Fitting a helical minibinder to a reverse transcriptase zinc-binding domain-containing protein

A surface that mixes oily and charged side chains poses a double problem: a binder must shield the oily groups from water without stranding a buried charge. The target here, a reverse transcriptase zinc-binding domain-containing protein from Haplochromini, presents such a surface, built mostly from helices.

Target sequence: MSMLVLNYWTPSKLVRLKLVDNDTCWKCHEEAGTLVHMLYTCRKNDYLWDGIINLVNDIFKLNRSKSPAVCVLGLLPDNSILSRRQRLWMRLAFITGCRIILRHWKSSSPCSLREWTEQMSKMALYERVV

The starting binder, with three helices and 67 residues: NLPKEERNLIKDIFGYLVDYGPEIIREAPELLREMAAAARIEDLRERVAAYRRILRDLRAAVRRALQ

A model of the two together, with the target as the first chain:
């Protein structure tokens, strides 16, 4: 989790540091831009998270609902249905979602499932050492 | 969201990676680089063709690894 939050400033953090006056999310302009908002609850992220959850459910034959605990914190319940490797891949799927949101942090360009597929393939290559 | 055939191919490819990741990385790690490159292809028909080839090659790599 340290990689996901290191060196990323949110609207709320900028207000706490007295660098700006307004903590409103710069993506949706509707709510306070807390870290959890920027990574998850902002409705501008719904397309990405809905797409990832649907793929994960299909790959692992699950019917899970998305949640900030799962998607942002990677907190999977202990589940005897999934092997250790399957849980690792699920965590990677959600971490990759967060990484894409971070790559677009101040960008107007939408997050895409094609970018998710690209990053998952790159992460899979590096996982051979774990 | 992705077109249905593309989504099914991605599902099958990642299903193999979940089940046989170490074997695939040992036998044909280039397929992961090819998958990353395929995801950047903008033309749908070209992208789907690349995924189909990658899935075929993944199946062959897994068969070799399990011999």
């Amino acid at each position: 989790m340290s990689m996901l939050v290191l060196n990323y400033w949110t609207p709320s953090k900028l207000v706490r540091l007295k660098l700006v006056d307004n903590d409103t999310c710069w993506k949706c302009h509707e709510e306070a831009g807390t870290l959890v908002h920027m990574l998850y609850t902002c409705r501008k992220n719904d397309y990405l998270w809905d797409g990832i959850i649907n793929l994960v459910n299909d790959i692992f034959k699950l019917n899970r609902s998305k949640s900030p605990a799962v998607c942002v914190l990677g907190l999977l319940p202990d589940n005897s249905i999934l092997s250790r490797r399957q849980r690792l891949w699920m965590r990677l799927a959600f971490i990759t979602g967060c990484r894409i949101i971070l790559r677009h942090w101040k960008s107007s360009s939408p997050c895409s499932l094609r970018e998710w597929t690209e990053q998952m393939s790159k992460m899979a290559l590096y996982e051979r050492v774990v | 969201n992705l077109p249905k055939e593309e989504r099914n191919l991605i599902k099958d490819i990642f299903g193999y990676l979940v089940d046989y990741g170490p074997e695939i990385i040992r036998e044909a790690p280039e397929l992961l680089r090819e998958m990353a490159a395929a995801a950047r292809i903008e033309d749908l028909r070209e992208r789907v063709a690349a995924y189909r080839r990658i899935l075929r090659d993944l199946r062959a790599a897994v068969r070799r690894a399990l011999q």

All structures and outcomes below come from computer prediction, with no laboratory measurement behind them. Each mutant is made from the template, meaning the best design so far, and every mutation is in the binder.

Per the model, valine 18 to tyrosine with alanine 36 to lysine probably lowers affinity sharply. In the template, Val18 in helix 1 rests against target Phe60 and Trp89, while Ala36 in helix 2 meets target Glu118 and Lys122. The mutant cannot be placed reliably on the target. Tyrosine may crowd the aromatic patch, and lysine may be repelled by target Lys122, but their effects cannot be separated.

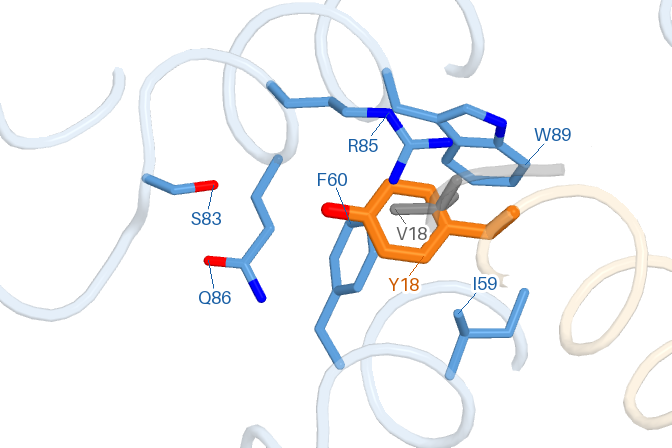
Valine 18 to tyrosine near target Phe60, Arg85 and Trp89, with the old side chain gray, the new one orange and target residues blue. Throughout, dashed lines are the polar contacts of just the one model drawn; the description keeps to bonds found in a majority of the models.

The mutant combining arginine 7 to glycine, isoleucine 10 to valine, leucine 17 to arginine and glutamate 42 to proline is predicted to bind far less tightly than the template. No dependable arrangement emerges. Glycine removes the side chain that forms a salt bridge with target Asp58, valine shortens the one lying on target Thr117, and arginine puts a charge where leucine meets target Trp89. Any of these could unsettle helix 1, while proline constrains a loop.

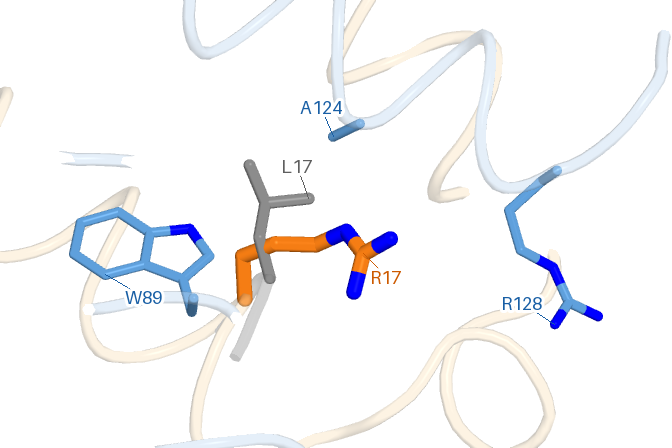
Leucine 17 to arginine, beside target Trp89, Ala124 and Arg128.

Together, leucine 2 to lysine, lysine 11 to arginine, leucine 17 to methionine and arginine 47 to glutamine are likely detrimental to predicted binding. Position 2 lets go of target Leu113. Met17 still touches target Trp89, but its backbone no longer hydrogen bonds to target Arg85, and Arg11 simply inherits the contact with target Asp58. Gln47 removes a positive charge near target Arg114, yet any relief appears outweighed.

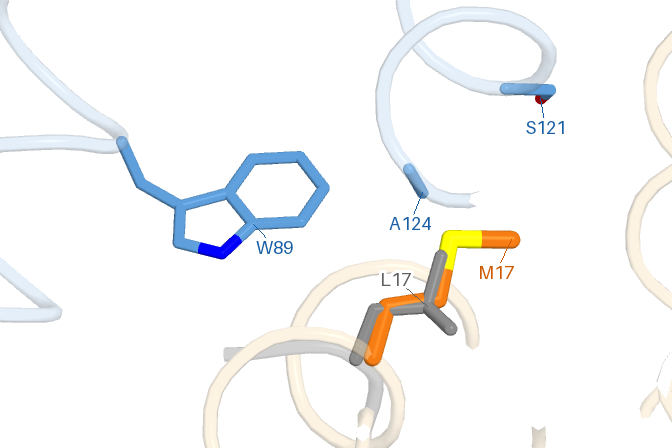
Leucine 17 to methionine, with target Trp89, Ser121 and Ala124.

According to the model, alanine 39 to tryptophan with glutamate 42 to glutamine probably weakens affinity greatly. Ala39 holds helix 2 close against target Thr117 and Glu118, whereas the loop residue Glu42 only grazes target Arg114. A bulky indole in place of a methyl group is the natural suspect, though the mutant's placement is too uncertain to confirm a clash.

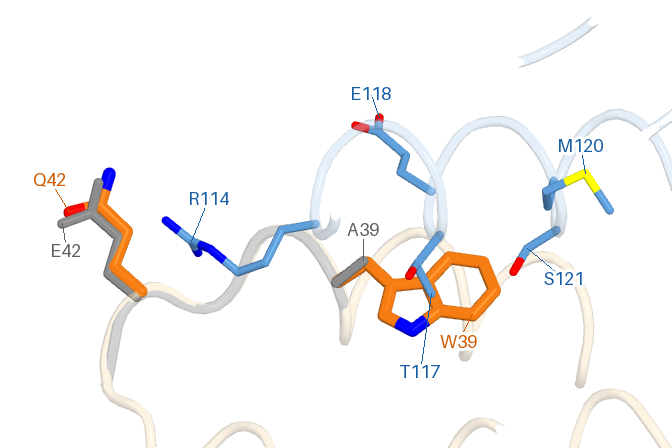
Alanine 39 to tryptophan and glutamate 42 to glutamine, laid onto the template's pose near target Arg114, Thr117 and Glu118.

The leucine 32 to histidine mutant is computed to bind about as tightly as the template. This helix 2 position keeps its contact with target Leu125 and loses target Ala124, while binder Glu42 gains a salt bridge to target Arg114. Small gains and losses may cancel, and leucine stays.

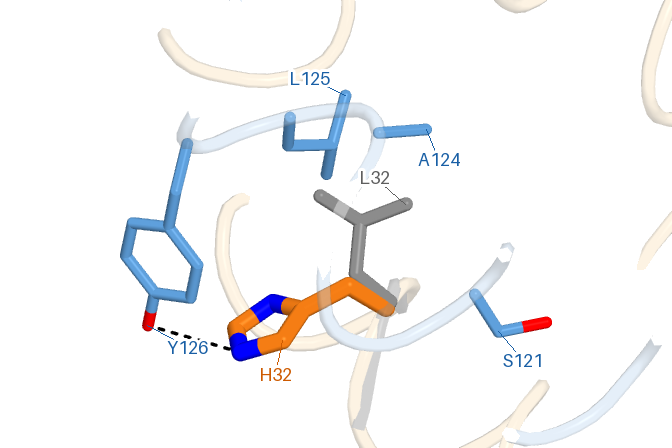
Leucine 32 to histidine, facing target Ser121, Ala124 and Leu125.

Alanine 49 to glutamate is likely neutral for modelled binding. Neither side chain at this helix 3 position makes lasting contact with the target, so the new charge presumably remains in water. The template is unchanged.

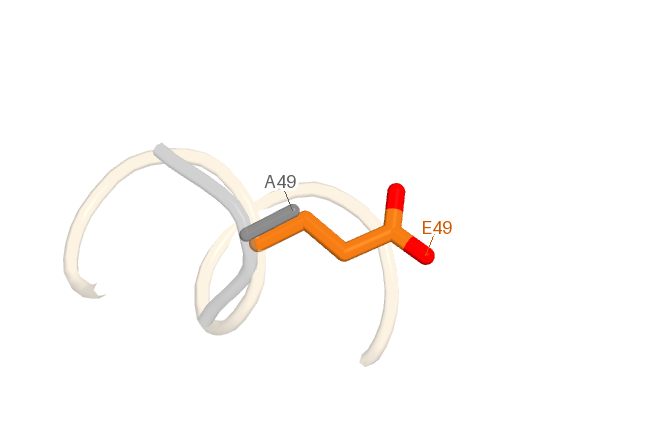
Alanine 49 to glutamate, with no target residue near enough to draw.

Per the model, phenylalanine 14 to tyrosine probably causes a large drop in affinity. Phe14 projects from helix 1 into a mostly nonpolar cluster of target Ile59, Trp89, Thr117 and Met120. Adding just a hydroxyl leaves the model unable to settle on a complex. A buried hydroxyl needs both room and a hydrogen-bond partner, and this pocket may lack either one.

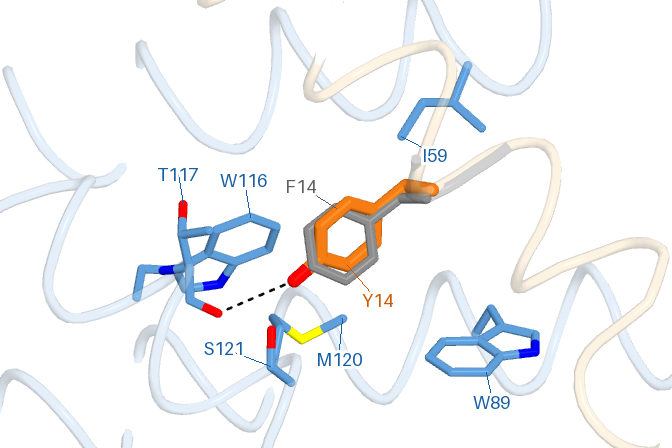
Phenylalanine 14 to tyrosine, among target Ile59, Trp89, Trp116 and Met120.

The aspartate 19 to glutamate mutant is predicted to bind more tightly than the template. Asp19, in helix 1, only brushes target Arg85, whereas Glu19 hydrogen bonds to it through the binder's backbone. The longer side chain keeps a negative charge near the arginine and favors a helix more than aspartate does, which may seat this turn better. This mutant becomes the template.

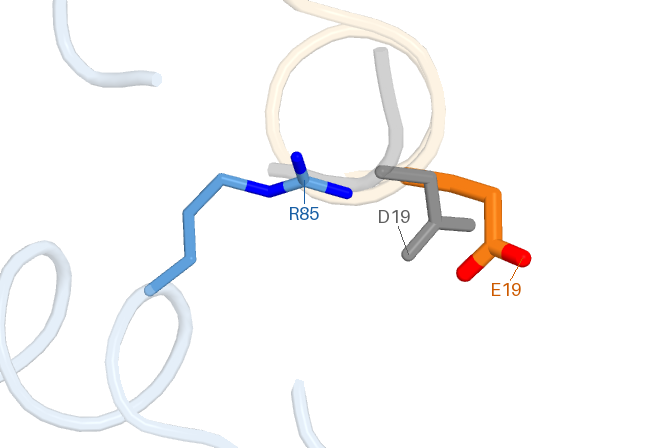
Aspartate 19 to glutamate, next to target Arg85.

Valine 18 to isoleucine is likely, relative to the new template, detrimental to computed binding. Ile18 preserves the contacts with target Phe60, Trp89 and Arg85 and also reaches target Gln86. Elsewhere, the backbone of binder Ala39 loses a hydrogen bond to target Arg114, so the added carbon may shift the binder at some cost.

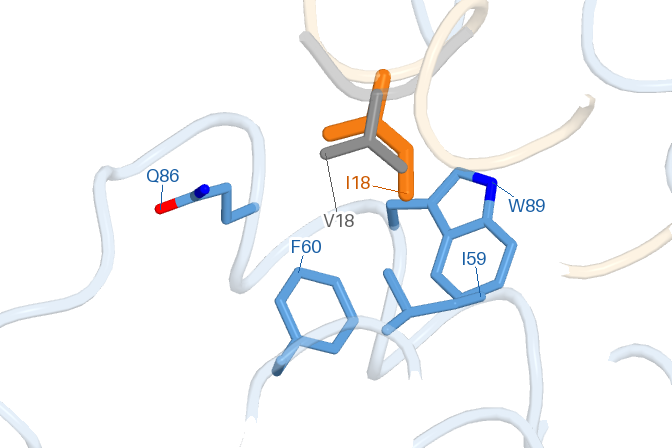
Valine 18 to isoleucine, against target Phe60, Gln86 and Trp89.

In the model, valine 18 to isoleucine with glutamate 23 to serine probably lowers affinity. Ile18 again reaches target Gln86, but its backbone hydrogen bond to target Arg85 is gone. Position 23, in helix 1, stays clear of the target with either side chain, and serine offers no rescue.

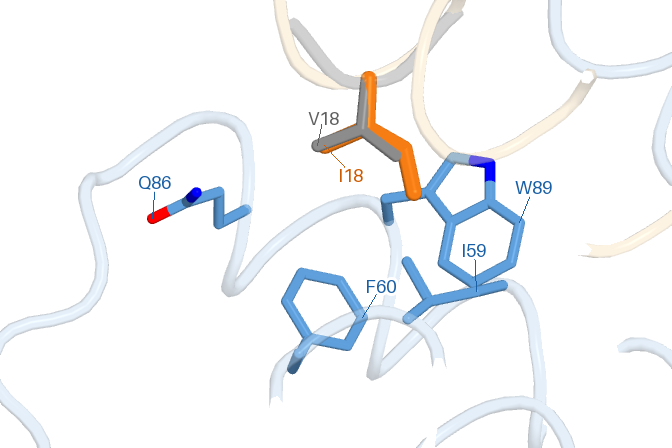
Valine 18 to isoleucine, with target Ile59, Phe60, Gln86 and Trp89.

With leucine 2 to valine, glutamate 6 to alanine, isoleucine 10 to valine and lysine 11 to glutamate, the complex is expected to be far looser than the template's. No trustworthy structure results. Lys11 lies against target Asp58, so reversing its charge plausibly brings repulsion, while the valines trim side chains that cover target Leu113 and Thr117. The blame cannot be assigned to one mutation.

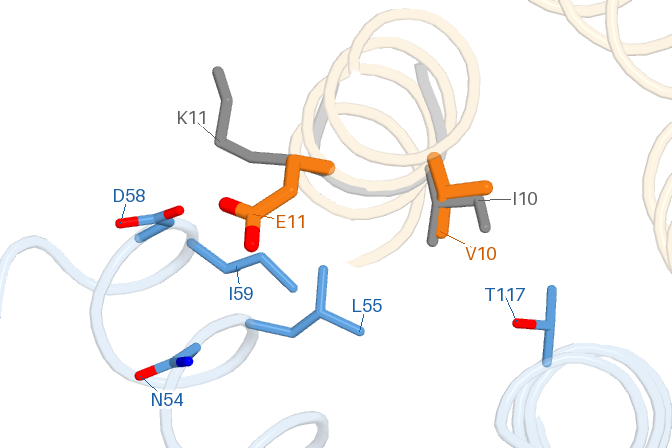
Lysine 11 to glutamate and isoleucine 10 to valine, laid onto the template's pose near target Asp58, Ile59 and Thr117.

Valine 18 to isoleucine with leucine 31 to phenylalanine is likely beneficial for predicted binding. Ile18 makes the same contacts as it does alone, while binder Glu23 gains a salt bridge to target Arg85 and Pro22 meets target Arg128. Because isoleucine alone fares worse, Phe31 makes the difference in this pairing. It has no sustained target contact, so it may act by adjusting how helix 2 sits within the binder. Both mutations enter the template.

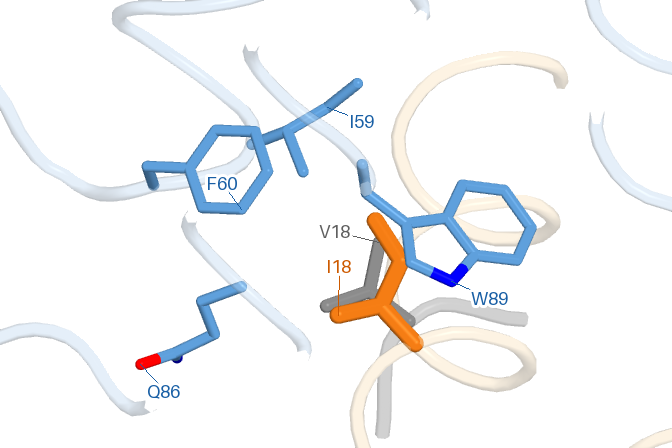
Valine 18 to isoleucine, near target Phe60, Gln86 and Trp89.

Per the model, glutamate 19 to aspartate with glutamate 30 to aspartate probably reduces affinity steeply. Target Arg85 loses both its hydrogen bond to the backbone of position 19 and its salt bridge to binder Glu23. This agrees with the earlier preference for Glu19, although Asp30, away from the interface, could also weaken helix 2.

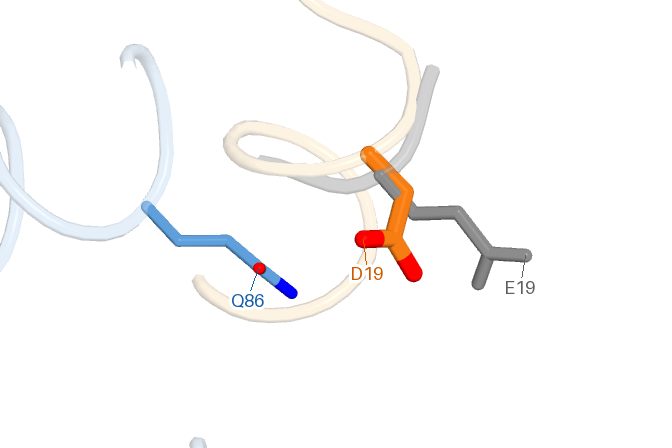
Glutamate 19 to aspartate, near target Gln86.

The mutant carrying leucine 2 to isoleucine, isoleucine 18 to methionine, glutamate 23 to arginine and arginine 40 to isoleucine is modelled as binding less tightly than the template. Met18 extends to target Val130, but position 2 leaves target Leu113. The salt bridges from position 23 to target Arg85 and from position 40 to target Glu118 also vanish. Broader packing at one spot apparently fails to repay these losses.

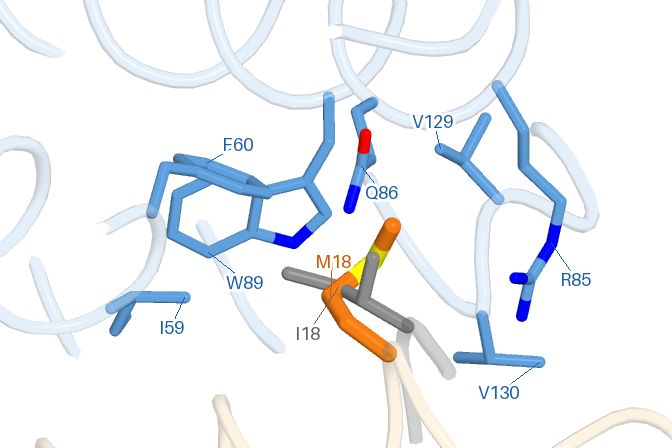
Isoleucine 18 to methionine, among target Phe60, Arg85, Trp89 and Val130.

As a set, glutamate 6 to alanine, phenylalanine 14 to leucine, glutamate 19 to methionine and glutamate 42 to arginine are likely very detrimental to computed binding. The model finds no convincing placement, leaving several possible causes. Leucine may underfill the pocket around Phe14, methionine removes the acid near target Arg85, and the other two mutations make the surroundings of target Arg114 more positive.

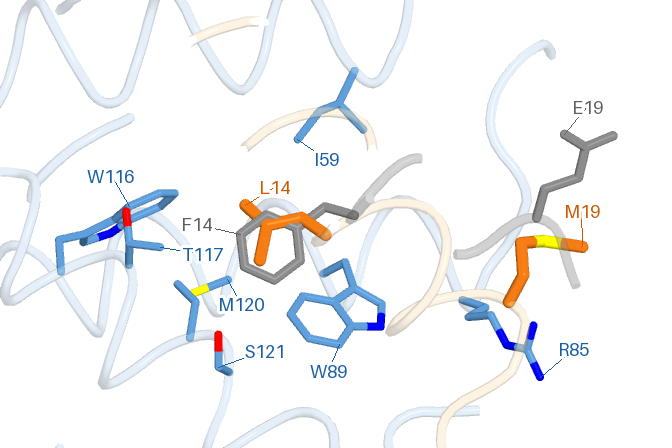
Phenylalanine 14 to leucine and glutamate 19 to methionine, with target Arg85, Trp89, Trp116 and Met120.

According to the model, glutamate 23 to serine, isoleucine 25 to glycine, leucine 32 to tyrosine and alanine 38 to glycine together probably boost affinity. Tyr32 retains leucine's contacts with target Ser121, Ala124 and Leu125, adds target Val130, and hydrogen bonds to target Trp89. Its ring and hydroxyl span a distance that the shorter histidine apparently cannot. The other new residues make no regular target contact, and Ser23 gives up the salt bridge to target Arg85. Tyrosine is thus a plausible source of the gain, though it is never tested alone. All four mutations join the template.

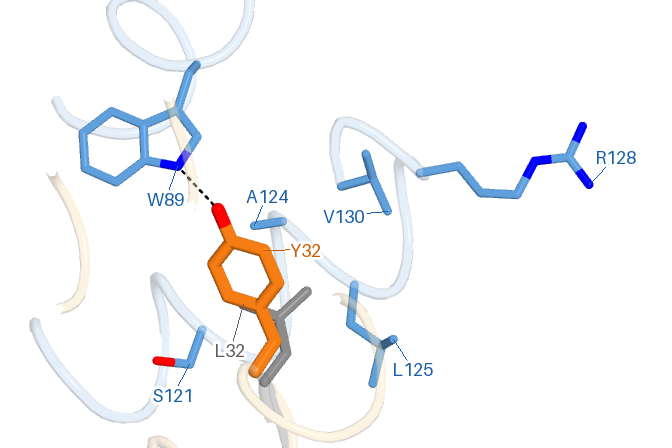
Leucine 32 to tyrosine, with target Trp89, Ser121, Leu125 and Val130.

The mutant with serine 23 to glutamate, leucine 44 to proline, tyrosine 51 to phenylalanine and valine 62 to isoleucine is predicted to bind about as tightly as the template. Restoring Glu23 does not restore its salt bridge. Of the helix 3 positions, only 51 skims the target, at Thr117, with either ring. The interface looks undisturbed, and none of these mutations is kept.

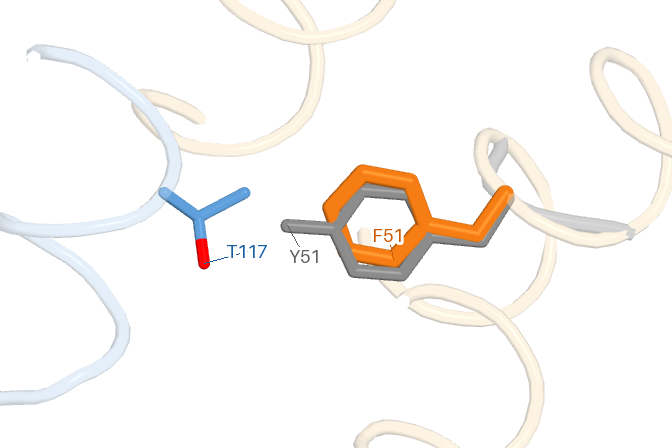
Tyrosine 51 to phenylalanine, near target Thr117.

Leucine 17 to isoleucine, proline 22 to lysine, alanine 28 to leucine and arginine 33 to serine are likely, in combination, neutral for modelled binding. Positions 17 and 22 draw back from target Arg85, position 28 from target Val130, and position 33 from target Leu125. These contacts seem to matter little in this template, which stays in place.

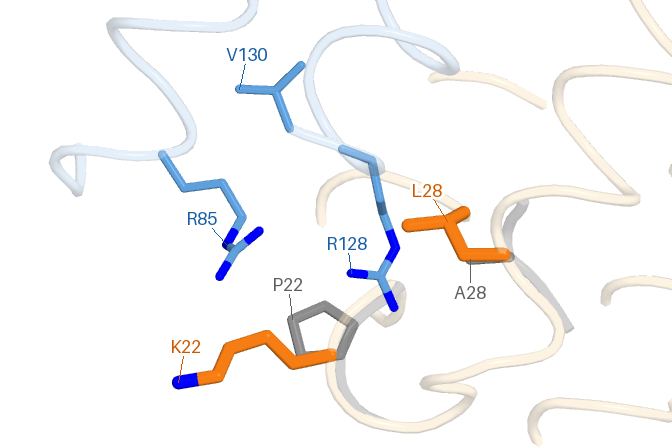
Proline 22 to lysine and alanine 28 to leucine, with target Arg85, Arg128 and Val130.

Per the model, alanine 39 to asparagine probably lowers affinity. Asn39 keeps alanine's contacts and adds a hydrogen bond to the backbone of target Arg114, so the contacts do not explain the decline. Stripping water from an amide in a tight space may cost more than the bond returns, and limited room would also fit the earlier tryptophan mutant. Alanine stays.

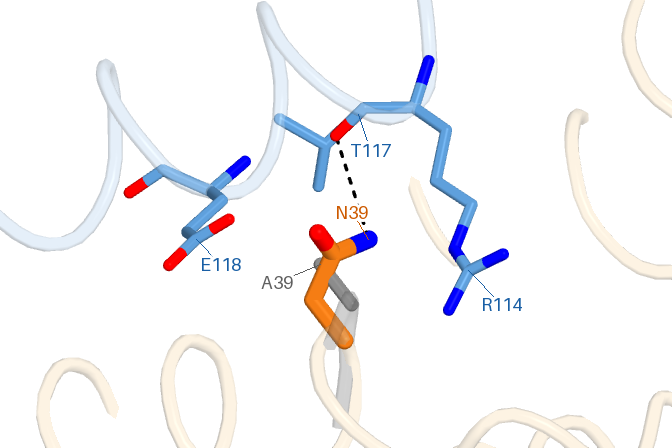
Alanine 39 to asparagine, against target Arg114, Thr117 and Glu118.

The best design overall carries Ile18, Glu19, Ser23, Gly25, Phe31, Tyr32 and Gly38. Its interface is modelled with confidence, and it is predicted to bind far better than the starting binder.

Final sequence: NLPKEERNLIKDIFGYLIEYGPSIGREAPEFYREMAAGARIEDLRERVAAYRRILRDLRAAVRRALQ

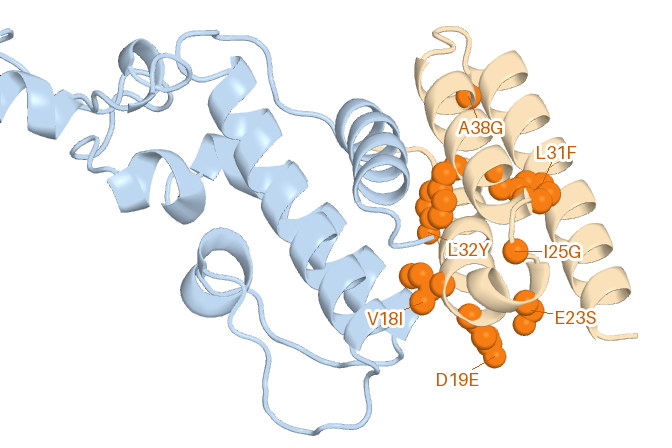
The whole final complex, with the target pale blue, the binder pale orange and side chains that differ from the start as orange spheres.

The predictions favor a binder that surrounds target Trp89 with closely fitted side chains: phenylalanine at 14, a branched aliphatic residue at 18, and probably tyrosine at 32 for both packing and a hydrogen bond. Isoleucine at 18 comes out ahead of valine only when accompanied by Phe31. Around this core, the favored designs keep leucine at 2 on target Leu113, isoleucine at 10 and a small alanine at 39 on target Thr117, and glutamate at 19 beside target Arg85. Binder Arg7 and Lys11 face target Asp58, and binder Arg40 pairs with target Glu118, though support for these charges comes only from combined mutations.

The predictions disfavor a hydroxyl at 14, a larger side chain at 39 and aspartate at 19. Less directly, they also argue against a large ring at 18 and an acid at 11. The helix 3 positions tested away from the interface tolerate change but offer no computed gain.